The target was a bacterial endonuclease, or possibly one domain of it. Its binding site combined a strand with helices and loops toward the C-terminus.

Target sequence: MMKHGYVYILTNKKHGTLYIGVTSDLPKRIHQHREGLIDGFTKNYGLKSLVYYEAHDDITDAIQREKQMKKWRRSWKIELIESMNPLWLDLYNGLHGFPLSRE

The starting design was a 94-residue minibinder: QKILKEQRKIAKEFMKVVAPASEEAKSYFVVALQSIVQLEKGLKKYKELVEALRKKDKKLLRKEMKILEKLEKKDKINAEAYAALRDYLKKKAQ

Structure prediction before any mutation:
């Protein structure tokens, strides 16, 4: 049984510090970041805004994509974000459109 | 990279045509459109949606609403985002 995977980008502000991560449960992972429940770089720099994500049918593909994106120039990461989200809106609320089924 | 620059131009145009919407609503629209582009693997659907909104063409808007309704059933994770965009199109089609 394949598990879906997501690559995501967090920031603290438009054109701010960028963090790239991978998860099998995007709403849960972003909630954890927003609540400061994950120690490390994102907590230390207050990276709580979800500005980009992409879905992959298999989490191993998402992991490979994450590794590629971490090597990208900053300008390419910004272009990717702005290709769908030019205003750098926090996308978290759009993920939580079904609150009763988050379990 | 050339595709990403074209997508960015379309995304900016989209933000202009939905400018009256709240920032919260726009975040739902971004989620919906990102999922559509990834699922349909193309810019054509994105361009069609922007054109339907720009023209305020009732036939085009109803066509896009049907696509979103099918996506609501197909992709439950993003269902509310699709519904938010569909409801916005419904208001513009009145």
């Amino acid at each position: 049984m394949m598990k879906h995977g997501y690559v995501y980008i967090l920031t603290n502000k438009k054109h701010g510090t960028l963090y790239i991560g991978v998860t099998s449960d995007l709403p849960k992972r972003i909630h954890q970041h927003r609540e400061g429940l994950i120690d490390g770089f994102t907590k230390n720099y207050g990276l709580k805004s979800l500005v980009y994500y992409e879905a992959h049918d298999d989490i191993t593909d998402a992991i490979q994509r994450e590794k590629q994106m971490k090597k990208w120039r900053r300008s390419w990461k910004i272009e990717l974000i702005e290709s769908m989200n030019p205003l750098w809106l926090d996308l978290y609320n759009g993920l939580h459109g079904f609150p009763l089924s988050r379990e | 990279q050339k595709i990403l620059k074209e997508q960015r131009k379309i995304a900016k145009e989209f933000m202009k045509v939905v400018a009256p919407a709240s920032e919260e609503a726009k975040s739902y629209f971004v989620v919906a459109l990102q999922s559509i582009v990834q699922l349909e693997k193309g810019l054509k659907k994105y361009k069609e949606l922007v054109e339907a909104l720009r023209k305020k063409d009732k036939k085009l808007l109803r066509k896009e609403m049907k696509i979103l309704e099918k996506l609501e059933k197909k992709d439950k994770i993003n269902a509310e985002a699709y519904a938010a965009l569909r409801d916005y199109l419904k208001k513009k089609a009145q």

All structures and outcomes described here were computed, not measured. Initially, binder helix 1 lay along target residues E79 to L87, while helix 2 met target Y53 and the stretch from M84 to G94. Below, substituted positions always belong to the binder, and the residues they touched to the target.

The first step changed Q to R at position 1, K to A at position 5 and A to M at position 11. Q1 had grazed target E79, K5 had rested against it, and A11 had sat against M84 and P86. Predicted affinity fell. The variant could not be placed reliably, perhaps because methionine needed more room than alanine.

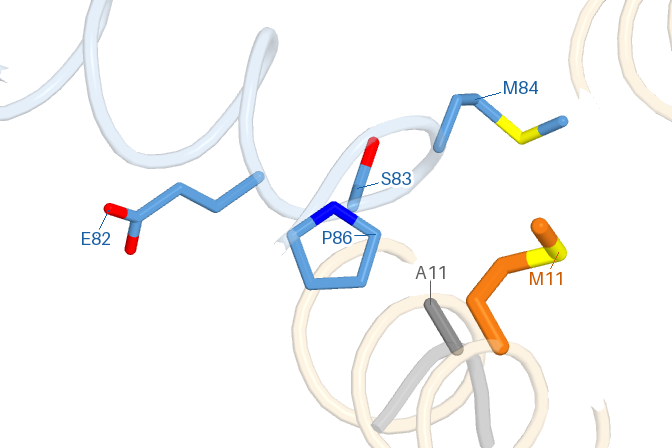
A to M at position 11 near target M84 and P86, with old side chains gray, new ones orange and target residues blue. Only one of the repeated predictions is pictured each time, with dashes for its possible hydrogen bonds; the discussion ignores those that don't recur across predictions.

Step 2 changed L to H at position 4 and E to D at positions 23 and 24. L4 had touched target E79 and L80, E23 had met L89, and E24 had skimmed N93. The score was essentially unchanged, and the starting design stayed. H4 kept L80, D23 kept L89 and D24 hydrogen-bonded to N93, so small gains and losses may have cancelled.

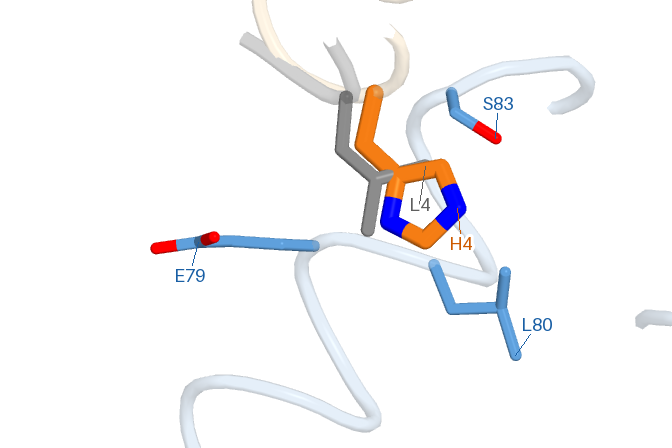
L to H at position 4, beside target E79, L80 and S83.

Step 3 combined V to A at position 30, K to R at position 76 and E to V at position 80. V30 had lain against target N85 and L91, K76 had lacked a steady partner, and E80 had brushed H96 and G97. The variant underperformed in silico. No dependable binding mode emerged, possibly because alanine supplied less nonpolar surface.

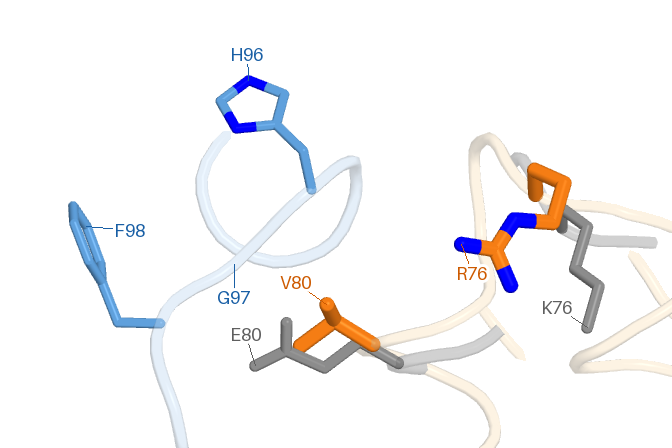
E to V at position 80 and K to R at position 76, with target H96, G97 and F98.

Step 4 made A to M at position 11, K to L at position 26 and Q to Y at position 34. A11 had adjoined target M84 and P86, K26 had grazed L89, and Q34 had contacted Y53 and hydrogen-bonded to its backbone. This design was predicted to bind worse. Its placement was uncertain, although the recurrence of methionine hinted at crowding around position 11.

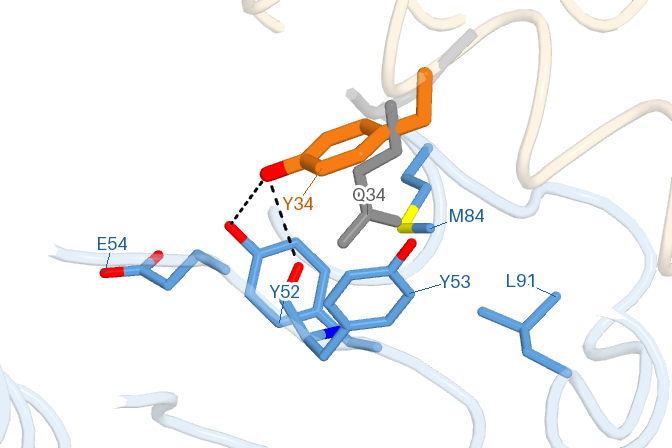
Q to Y at position 34, near target Y53 and M84.

Step 5 introduced S to R at position 27, Y to T at position 46 and E to A at position 80. S27 had skimmed target L89 to L91, Y46 in helix 3 had met M84, and E80 had brushed H96 and G97. Predicted affinity held about level, and nothing was retained. R27 leaned on L89, perhaps offsetting the contact lost at position 46.

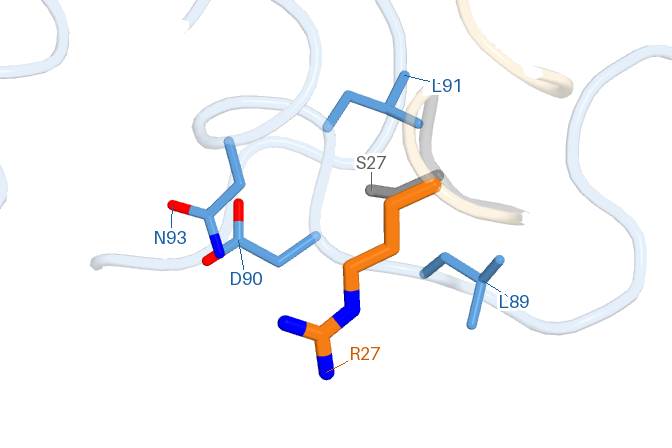
S to R at position 27, beside target L89, D90 and L91.

Step 6 changed Q to I at position 7, A to Y at position 11 and L to F at position 33. Q7 had touched target S83, A11 had met M84 and P86, and L33 had scarcely reached M84. The modelled interface deteriorated sharply. No reliable complex was obtained, which again suggested little room for bulk around M84.

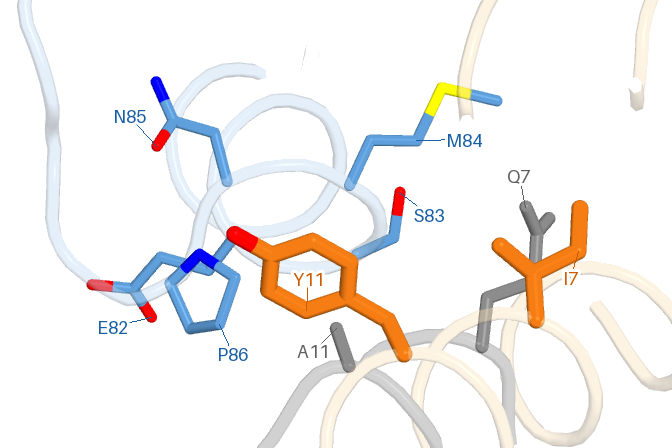
A to Y at position 11 and Q to I at position 7, along target E82 to P86.

Step 7 made A to S at position 11, Y to A at position 28 and E to G at position 80. A11 had adjoined target M84 and P86, Y28 had covered N93 and G94 with a hydrogen bond to the N93 backbone, and E80 had grazed H96 and G97. Predicted affinity rose greatly, and this became the running best. S11 kept alanine's contacts and hydrogen-bonded to the backbone of target S83, plausibly because its hydroxyl added little bulk. A28 and G80 made only faint contacts, but removing the larger side chains may also have helped.

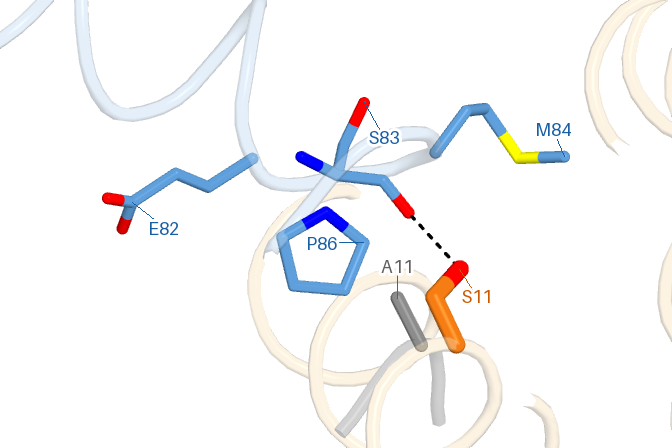
A to S at position 11, beside target S83, M84 and P86.

On that background, step 8 changed K to R at position 5, M to R at position 15 and Q to S at position 34. K5 had brushed target E79, M15 had covered P86, L87 and L89, and Q34 had shifted onto M84. The variant was far inferior by the score. R15 retained only P86, and S34 hardly reached M84. Lost nonpolar packing probably outweighed new hydrogen bonds to target Y53 and A55.

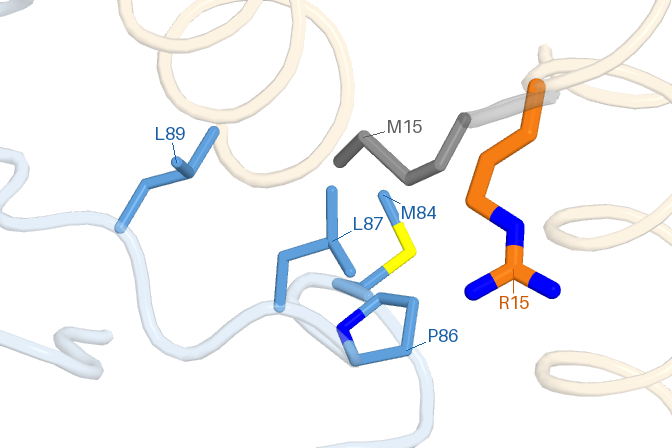
M to R at position 15, near target P86, L87 and L89.

Step 9 combined L to N at position 4, A to E at position 25 and Q to N at position 34. L4 had contacted target E79, L80 and S83, A25 had met F98, and Q34 had rested on M84. The design outperformed the running best in silico and replaced it. N4 only grazed S83, E25 kept F98, and N34 lay against Y53, hydrogen-bonding to its backbone. The shorter amide may have suited that strand better, while binder Q7 and V30 gained contact with M84.

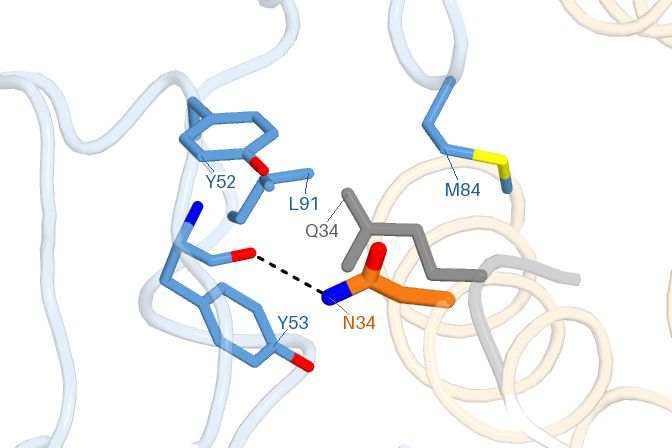
Q to N at position 34, beside target Y53 and M84.

Step 10 made Q to N at position 1, N to L at position 4 and N to V at position 78, all in loops. Q1 had leaned on target W72, while N4 and N78 had skimmed S83 and Y53, respectively. Predicted affinity fell. L4 regained its earlier partners, but position 1 left W72, and binder Q7 and V30 left M84, which may have mattered more.

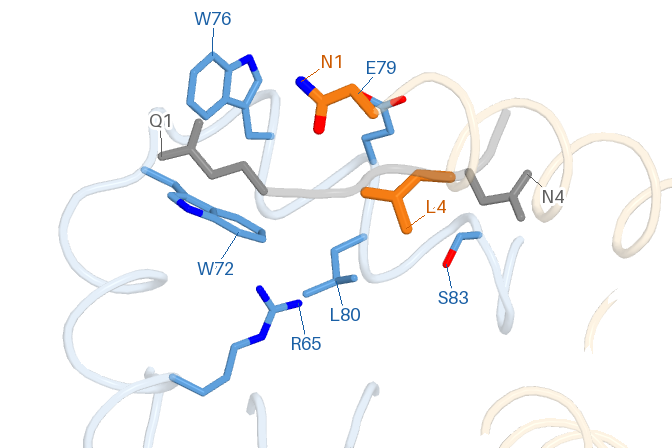
N to L at position 4 and Q to N at position 1, with target W72, E79, L80 and S83.

Step 11 changed R to L at position 8, E to L at position 25 and V to T at position 30. R8 had touched target S83 and formed a salt bridge with E82, E25 had met F98, and V30 had contacted M84 and L91. The variant was predicted to bind much worse. L8 packed without the salt bridge, L25 lost F98, and T30 put a hydroxyl among nonpolar partners; any of these could have been costly.

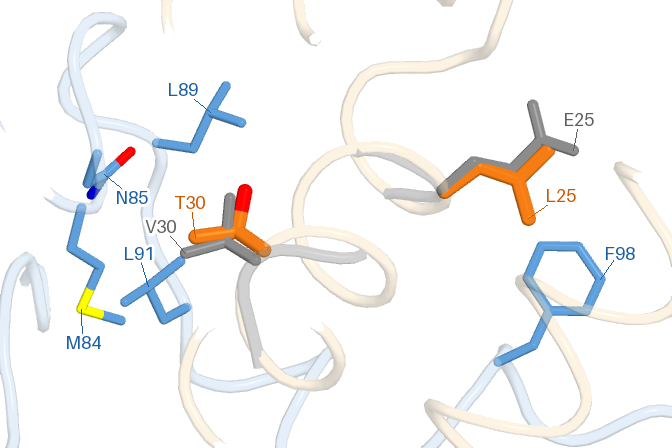
V to T at position 30 and E to L at position 25, with target M84, L91 and F98.

Step 12 altered helix 2: E to M at position 24, S to L at position 27 and V to R at position 31. E24 had grazed target N93, F98 and S101, S27 had touched L91 and hydrogen-bonded to the G94 backbone, and V31 had met Y53, G94 and L95. The modelled interface deteriorated markedly. M24 and L27 added packing, and R31 bonded to the G94 backbone, but these apparently could not replace serine's hydrogen bond and valine's nonpolar fit.

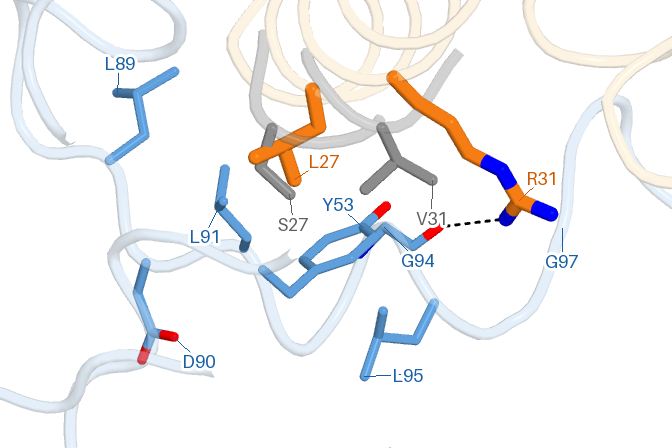
S to L at position 27 and V to R at position 31, near target Y53, L91, G94 and L95.

Step 13 introduced E to R at position 25, L to N at position 33 and V to I at position 37. E25 had contacted target F98, L33 had brushed M84, and V37 had rested against it. Predicted affinity fell steeply. R25 only skimmed F98 and its neighbours, and binder positions 7, 11, 33 and 37 all lost M84, suggesting that covering this methionine mattered.

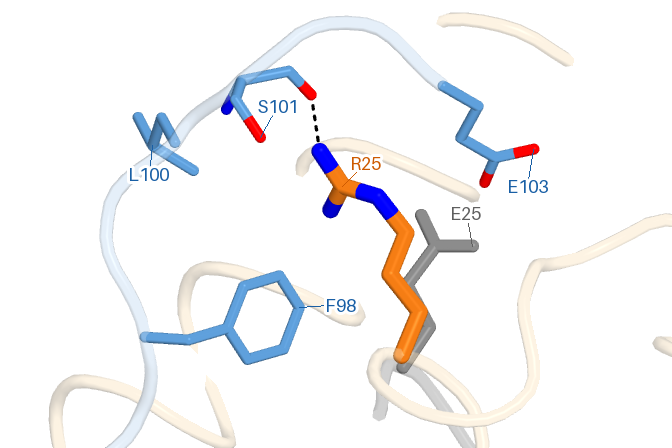
E to R at position 25, near target F98, L100 and S101.

Step 14 made E to F at position 23, E to L at position 24 and A to L at position 84. E23 had met target L89, E24 had grazed N93, F98 and S101, and A84 in helix 5 had lain against F98. The design was inferior by the score. L24 engaged N93 and P99, but F23 and L84 made only glancing contacts, so the larger side chains seemed to fit less well.

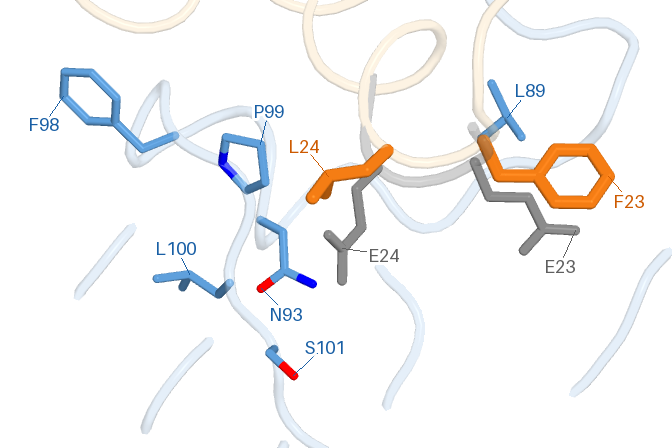
E to L at position 24 and E to F at position 23, with target L89, N93 and P99.

Step 15 changed S to A at position 11, N to E at position 34 and G to E at position 80. S11 and N34 had hydrogen-bonded to the backbones of target S83 and Y53, respectively, and G80 had brushed G97 and F98. The variant underperformed badly in silico. Both bonds disappeared, and new ones from binder Q7 to S83 and E34 to A55 apparently did not compensate. The return of E80, now against H96 and G97, may also have contributed.

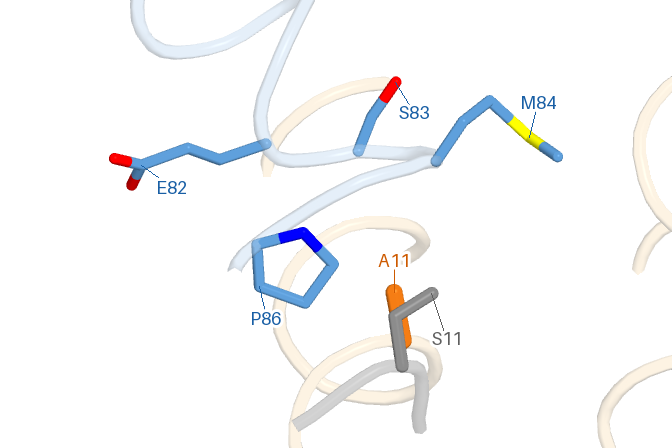
S to A at position 11, beside target S83, M84 and P86.

Step 16 combined E to K at position 24, E to P at position 25 and V to I at position 30. E24 had skimmed target N93, F98 and S101, E25 had touched F98, and V30 had met M84 and L91. Predicted affinity fell sharply. No trustworthy placement remained to explain why, though proline may have disturbed helix 2.

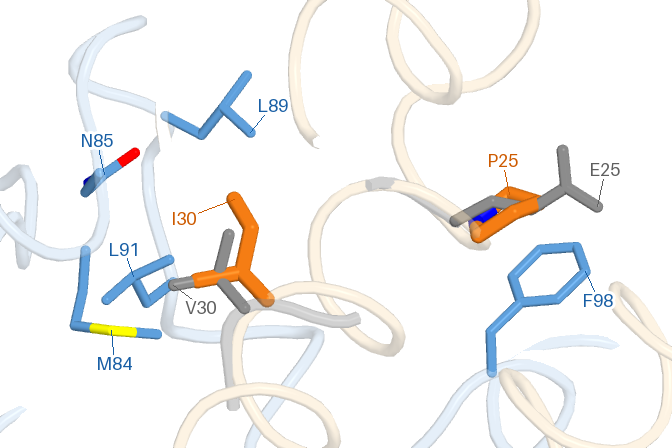
V to I at position 30 and E to P at position 25, overlaid on the earlier design's pose near target M84, L91 and F98.

The best design overall came from step 9 and was far superior to the start by the score. It carried N4, S11, E25, A28, N34 and G80, and its interface was predicted with confidence.

Final sequence: QKINKEQRKISKEFMKVVAPASEEEKSAFVVALNSIVQLEKGLKKYKELVEALRKKDKKLLRKEMKILEKLEKKDKINAGAYAALRDYLKKKAQ

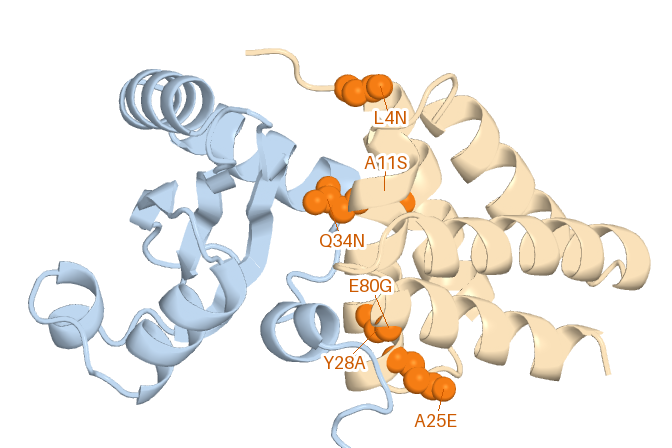
The final complex, with the target pale blue, the binder pale orange and side chains that differ from the start as orange spheres.

Because substitutions came in groups, individual preferences remained inferences. The predictions favored compact polar side chains that reached the target backbone: binder S11 for S83, S27 for G94 and N34 for Y53. Around these they favored nonpolar packing, with binder M15 on target P86 and L87, and valines at positions 30, 31 and 37 across target Y53, M84, L91 and L95. The preferred design also paired binder R8 with target E82, set E25 and A84 against target F98, and kept positions 28 and 80 small. The predictions argued against bulk at position 11, arginine at positions 15 or 31, proline in helix 2, replacement of V30, and changes that uncovered target M84.